# Reading the interface of a minibinder against a heavy-metal-associated domain protein

The target, a heavy-metal-associated domain-containing protein from Pseudomonadota: MERHISDFLVHLDESLPPEDQCKLEDYVRQQPCVVGAGISVDNPHLMVIAYDSACGPAKDILYSIRDEGFRAEAIGF

The starting binder, 82 residues long: SSRDFKYAIWFLRAFRKLAESDSEEEKIELLKEMIELTKKIYESGNVEVASSLLRIINGYLEGDNPEELINEIVDIIEELQQ

Predicted starting complex, target first:
Amino acid sequence: MERHISDFLVHLDESLPPEDQCKLEDYVRQQPCVVGAGISVDNPHLMVIAYDSACGPAKDILYSIRDEGFRAEAIGF
Amino acid sequence: SSRDFKYAIWFLRAFRKLAESDSEEEKIELLKEMIELTKKIYESGNVEVASSLLRIINGYLEGDNPEELINEIVDIIEELQQ
């Protein structure tokens, strides 16, 4: 089955310090179907998540972020 | 590790929007963004990755298959995160 690479944005309510940004990016990267996650250098409230949409839906990734304790919203409805 | 993986992920998003856009003005803005992200990787010292991203831009402009180019960008992201 072929990969279908997609992406979405997450808005983080808090501006995390650099150590916590790295921890969140690592945590998200380890979630199922995720290629990678990067918090914007210019806007630390925005994170891009690249994932395989044939593997699983973006909402599962968002919920895993919230389950880890982060106040986060998906953007781009 | 470095910030390069972040720049490559944001490059991927810009590329996907470029490939889906019907607006010449939007395509120009997305190309500028991709070039700026590539410059940041070059300035960090990762000249080979920056060169690969430029080849991907040129491949798109020459009509290469966007899905194959997306897979190349994903490979770069995965390598940068190791």

The site is mostly strand surface, with target Ile5 to Leu9, Val35 to Ile39 and Leu46 to Ala50 flanked by a helix bearing Glu25 and Arg29. The binder meets it with helices 1 and 4. All structures and binding effects here are computed, and none has been measured. Each mutant is built on the running best and compared with it.

## Polar contacts on helices 1 and 4

The first mutant is K6Y+R16L+I77V. Binder Lys6 and Arg16 form salt bridges with target Glu25 and Asp7, respectively, and both hydrogen-bond to the target backbone. Binder Ile77 rests on target Val35. The swaps are predicted to weaken binding greatly, and no reliable pose emerges. Removing both charge pairs is a plausible cause.

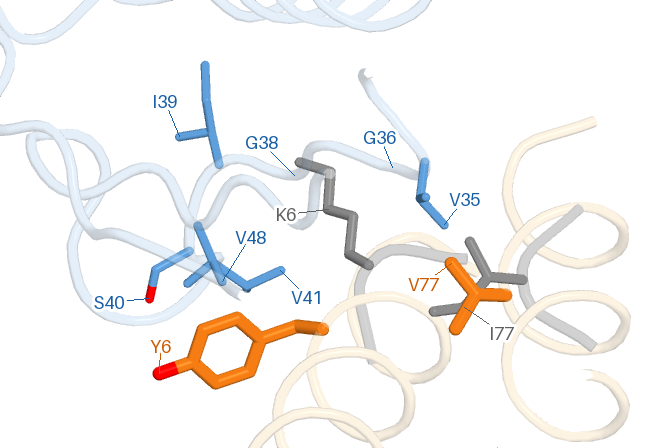
K6Y and I77V near target Val35, Gly38 and Ile39, with old side chains gray, new ones orange and target residues blue. Dashes in these pictures mark polar contacts in a single prediction; some don't hold up in repeat predictions, and the text doesn't count them.

K6Y+Q81N pairs the same Lys6 swap with one at binder Gln81, which touches target Arg29 and hydrogen-bonds to the Val35 backbone. This is predicted to be strongly deleterious, again without a trustworthy pose. The shared tyrosine is the natural suspect, though neither mutant isolates it.

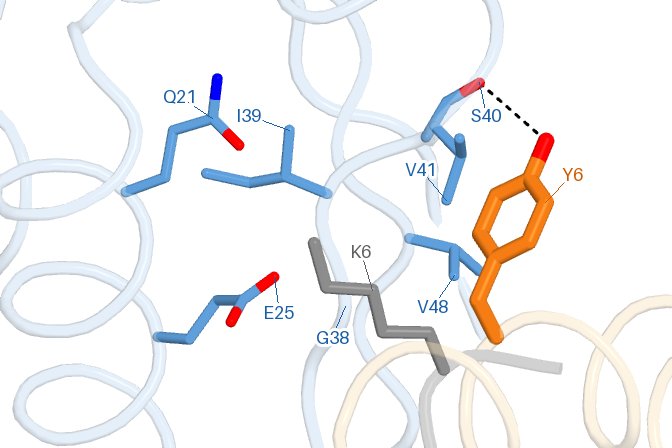
K6Y beside target Glu25, Gly38 and Ile39.

In R13H+N71Y, the outgoing Arg13 pairs with target Asp7 and lies against target Leu9 and Val48, while Asn71 only grazes target Arg3 and Ile5. The pair is predicted to strengthen binding and becomes the running best. His13 keeps the same neighbours, with a hydrogen bond to Asp7 replacing the salt bridge. Tyr71 covers Ile5 and bonds to the target's Arg3 backbone. Elsewhere, the binder's own Arg3 gains salt bridges to target Glu25 and Asp26. Tyrosine's longer reach probably helps, but either swap could be responsible.

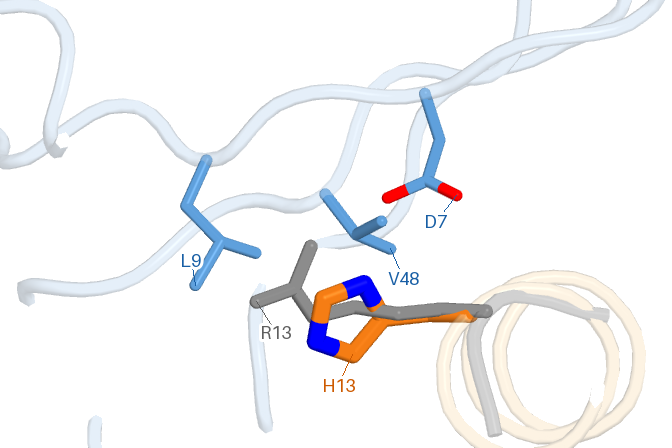
R13H with target Asp7, Leu9 and Val48.

## Helix 1 across the strands

I9R+R16K changes binder Ile9, seated on target Gly36, Ala37 and Val48, and binder Arg16, which contacts target Ser6 and Asp7. Binding is predicted to weaken sharply, and the binder cannot be placed with confidence. Lysine preserves the charge at 16, so burying arginine against a nonpolar patch seems the likelier problem.

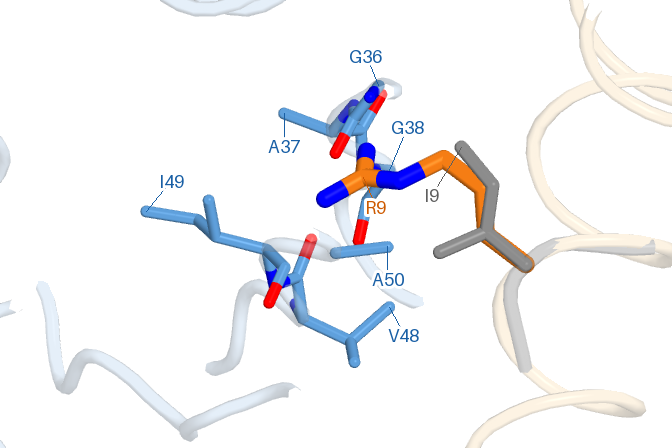
I9R laid onto the earlier design's pose, near target Gly36, Ala37 and Val48.

K6R+I9L+K39L alters that same Ile9, along with Lys6, still paired with target Glu25, and Lys39 on binder helix 2, which has no lasting target contact. The combination is predicted to be beneficial, and all three swaps carry forward. Arg6 keeps the salt bridge but loses the bond to target Ile39. Binder Leu9 touches target Gly36 and Ala37 but no longer Val48, and Leu39 stays off the interface. Binder Phe5 regains a contact with target Glu25, while binder Arg3 loses its salt bridges. These contacts offer no clear explanation for the gain.

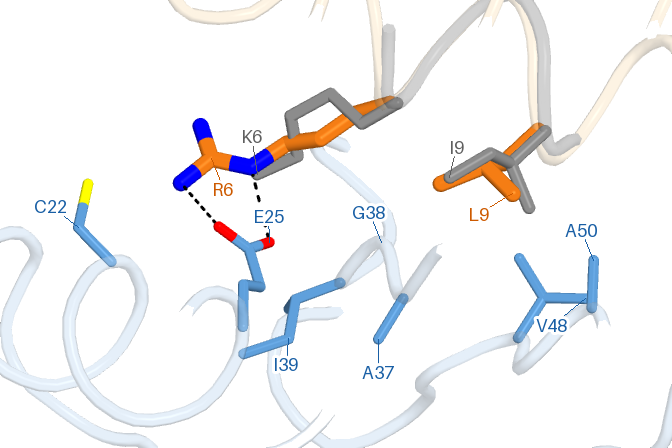
K6R and I9L with target Glu25, Ala37, Gly38 and Val48.

## Along helix 4

I70L+Y71Q+Q81G replaces binder Ile70 and Tyr71, both against target Ile5, and Gln81, the partner of target Arg29 and Val35. A large loss of binding is predicted. All three new residues merely brush the target, and the backbone hydrogen bonds from 71 and 81 disappear, suggesting that helix 4 loses much of its grip.

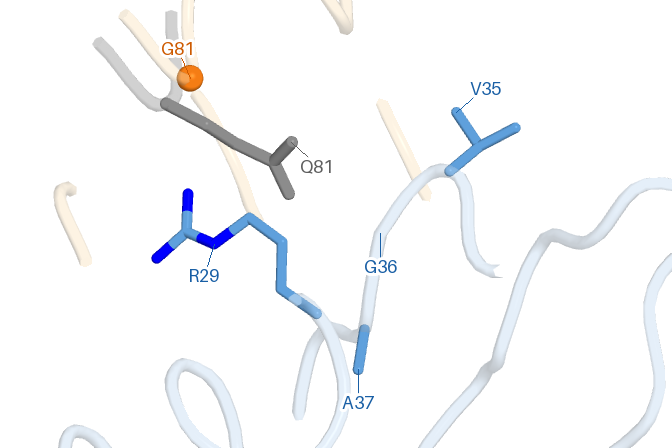
Q81G near target Arg29 and Val35.

Y71L+E78I takes two binder residues that hold target Arg3: Tyr71 by its backbone and Glu78 by a salt bridge. It is predicted to weaken binding. Both replacements make only glancing contact, and the likely cost is that hydrocarbon side chains can supply neither polar interaction.

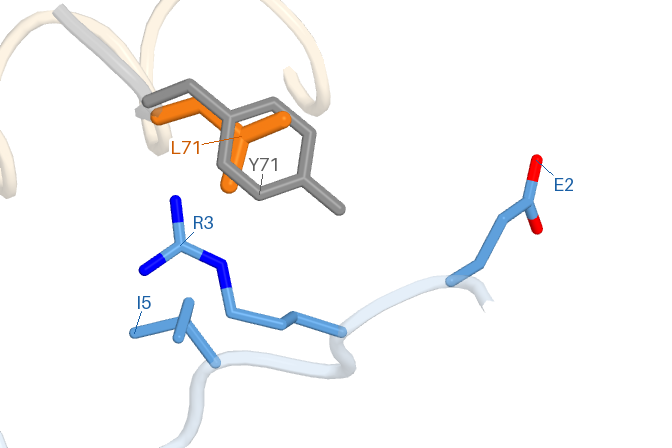
Y71L beside target Glu2, Arg3 and Ile5.

I77A+E78Y changes Glu78 again, together with binder Ile77, which now only skims target Val35. The mutant is predicted to be highly deleterious. Neither new residue keeps a steady hold on the target. The missing salt bridge may matter, and alanine might also loosen the binder's own packing.

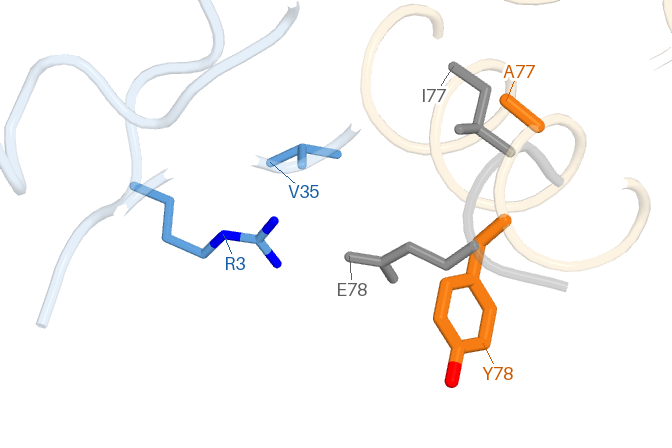
E78Y and I77A with target Arg3 and Val35.

## Packing over the strand surface

W10F+E25G involves binder Trp10, which spreads over target Leu9, Ser40, Leu46, Met47 and Val48 and hydrogen-bonds to the Gly38 backbone. The binder's Glu25, on helix 2, has no steady target partner. The result is predicted to be neutral, so the running best stands. Phe10 retains Ser40, Leu46 and Val48 without the hydrogen bond, while binder Leu9 picks up target Val48. A smaller aromatic ring apparently suffices, perhaps because neighbours compensate.

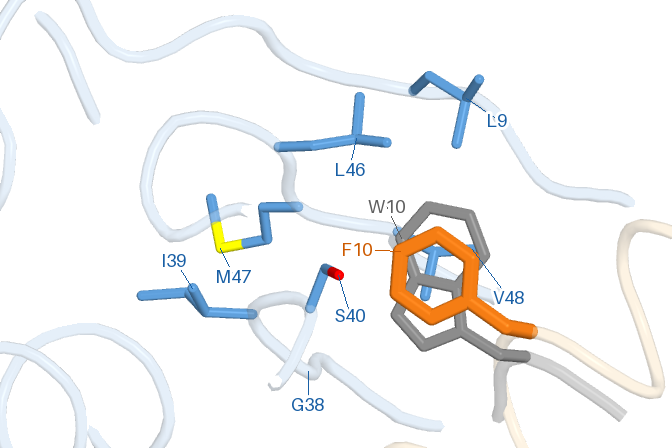
W10F among target Gly38, Ser40, Leu46 and Val48.

L9I+L12W+L39K reverts binder Leu9, on target Gly36 and Ala37, and the noncontacting Leu39. It also enlarges Leu12, which scarcely reaches target Ile5 and Ala50. This is predicted to weaken binding severely. Ile9 recovers target Val48, and Trp12 meets target Ile5, Ser6, Asp7 and Ala50. However, binder Ile70 and Val74 lose target Ile5 and Val35, respectively. The bulky ring may displace helix 4, making local contacts at the expense of others.

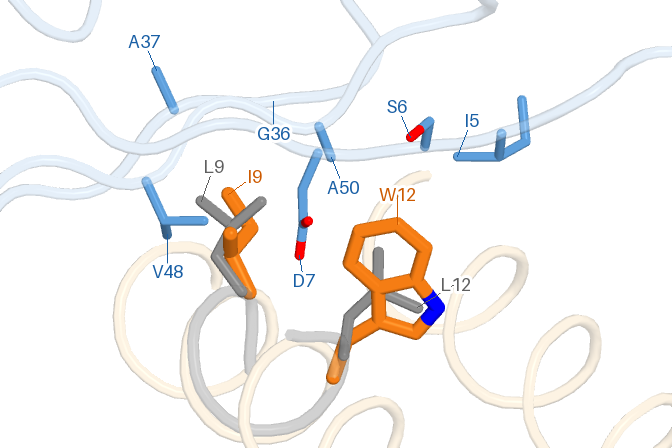
L9I and L12W with target Ile5, Asp7, Val48 and Ala50.

H13Y+V74W+I77W puts larger rings at binder His13, bonded to target Asp7, Val74, on target Ile5 and Val35, and Ile77, near Val35. The predicted effect is strongly deleterious, with no dependable pose to inspect. The added bulk may keep the helices from seating.

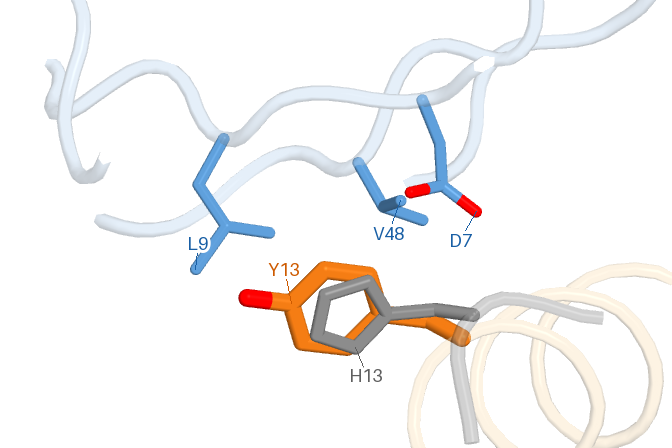
H13Y beside target Asp7, Leu9 and Val48.

## Around target Asp7

L12N+R16Q+Q81F changes the binder's lightly engaged Leu12, its Gln81 at target Arg29 and Val35, and its Arg16, which bonds to the target Ile5 backbone, touches Ser6 and pairs with Asp7. Binding is predicted to be much weaker. Asn12 makes little contact, Gln16 keeps only the backbone bond, and Phe81 lies on target Arg29 and Gly36 without a hydrogen bond. Binder Ile70 and Tyr71 also slip off Ile5. Lost polar contacts and lost packing probably both contribute.

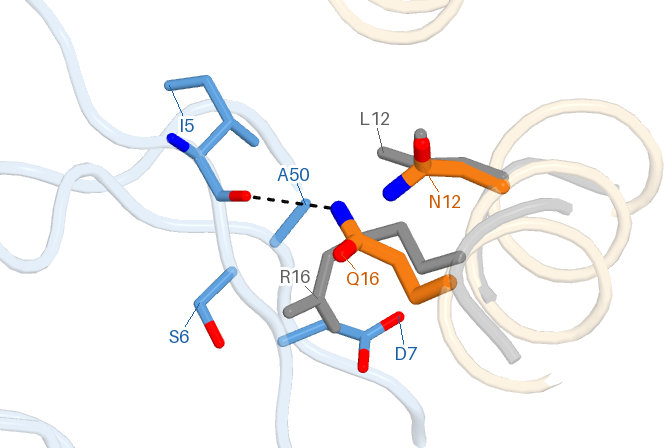
R16Q and L12N with target Ile5, Ser6, Asp7 and Ala50.

L9M+R16N replaces that same Arg16 and binder Leu9, over target Gly36 and Ala37. It is predicted to be deleterious. Met9 extends to target Gly38, Val48, Ile49 and Ala50, and Asn16 hydrogen-bonds to Asp7, but binder Tyr71 no longer rests on Ile5. Methionine's wider footprint seemingly fails to make up for arginine's charge and reach.

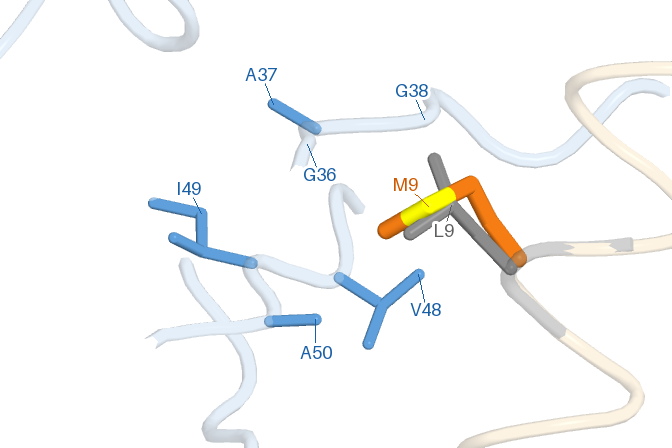
L9M with target Gly36 to Gly38 and Val48 to Ala50.

## Target Glu25 and the neighbouring strand

F5S+R6M alters two binder residues against target Glu25, with Arg6 supplying the salt bridge and also touching target Gly38. The swaps are predicted to weaken binding greatly. Binder Ser5 just grazes target Arg29, and Met6 settles on target Gly38 and Val41. Neither engages Glu25, which is the probable cost.

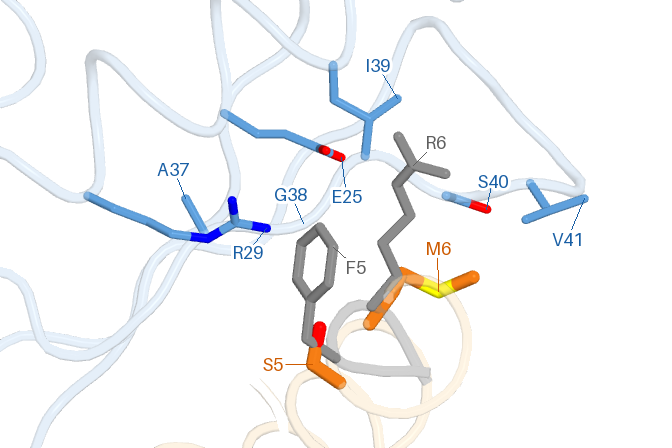
R6M and F5S near target Glu25, Arg29, Gly38 and Val41.

F5I+W10Y exchanges binder Phe5, on target Glu25, and Trp10, with its broad strand contact. It too is predicted to be strongly deleterious. Binder Ile5 meets target Arg29, while Tyr10 keeps only target Ser40 and Val48. Since phenylalanine is tolerated at 10, a smaller ring alone is an unlikely explanation. The hydroxyl may suit this largely nonpolar patch poorly, or losing Phe5 may dominate.

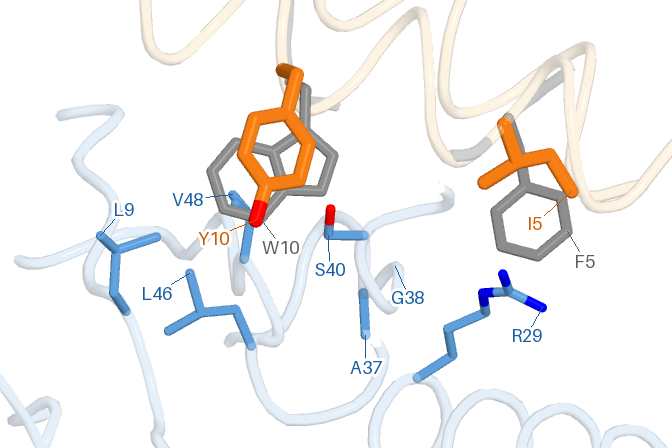
W10Y and F5I with target Arg29, Ser40, Leu46 and Val48.

F5M+L9E+R16A replaces binder Phe5 at target Glu25, binder Leu9 at target Gly36 and Ala37, and binder Arg16 at target Asp7. Predicted binding falls steeply, and no convincing pose results. A carboxylate on nonpolar surface and a missing salt bridge are both plausible causes.

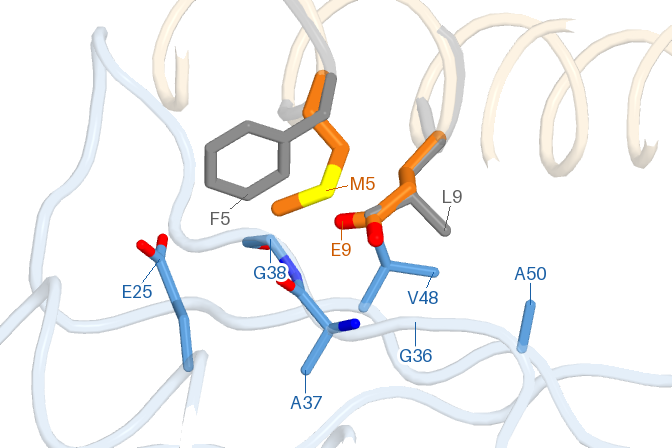
L9E and F5M laid onto the earlier design's pose, near target Glu25, Gly36 and Ala37.

## The whole interface

The best design overall carries K6R+I9L+R13H+K39L+N71Y. It has a confidently modelled interface and is predicted to bind far more strongly than the start.

Its sequence: SSRDFRYALWFLHAFRKLAESDSEEEKIELLKEMIELTLKIYESGNVEVASSLLRIINGYLEGDNPEELIYEIVDIIEELQQ

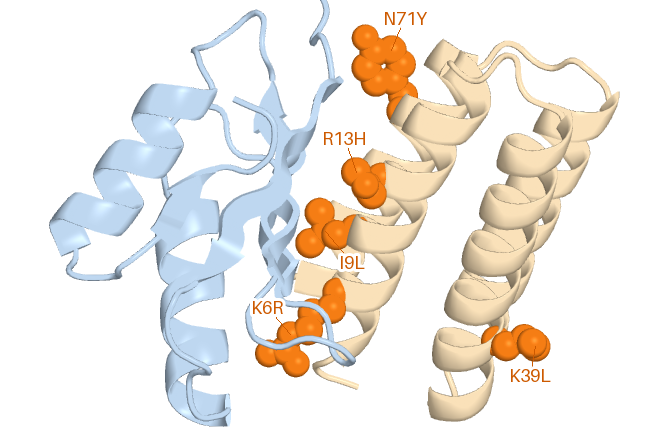
The final complex, with the target pale blue, the binder pale orange and side chains that differ from the start as orange spheres.

Because every mutant combines swaps, preferences at single positions are inferences. On binder helix 1, the predictions favor a nonpolar centre between two positive charges, with Arg6 facing target Glu25 and Arg16 facing target Asp7. The centre takes leucine at 9, tryptophan or phenylalanine at 10, and histidine at 13, which combines packing with a hydrogen bond. Phenylalanine at 5 appears worth keeping.

On helix 4, they favor Ile70 and Val74 over the target's Ile5 and Val35 patch, Tyr71 and Gln81 for hydrogen bonds to the target backbone, and Glu78 opposite target Arg3. They disfavor a charge at binder position 9, uncharged residues at 6, 16 or 78, and tryptophan-sized bulk at 12, 74 or 77.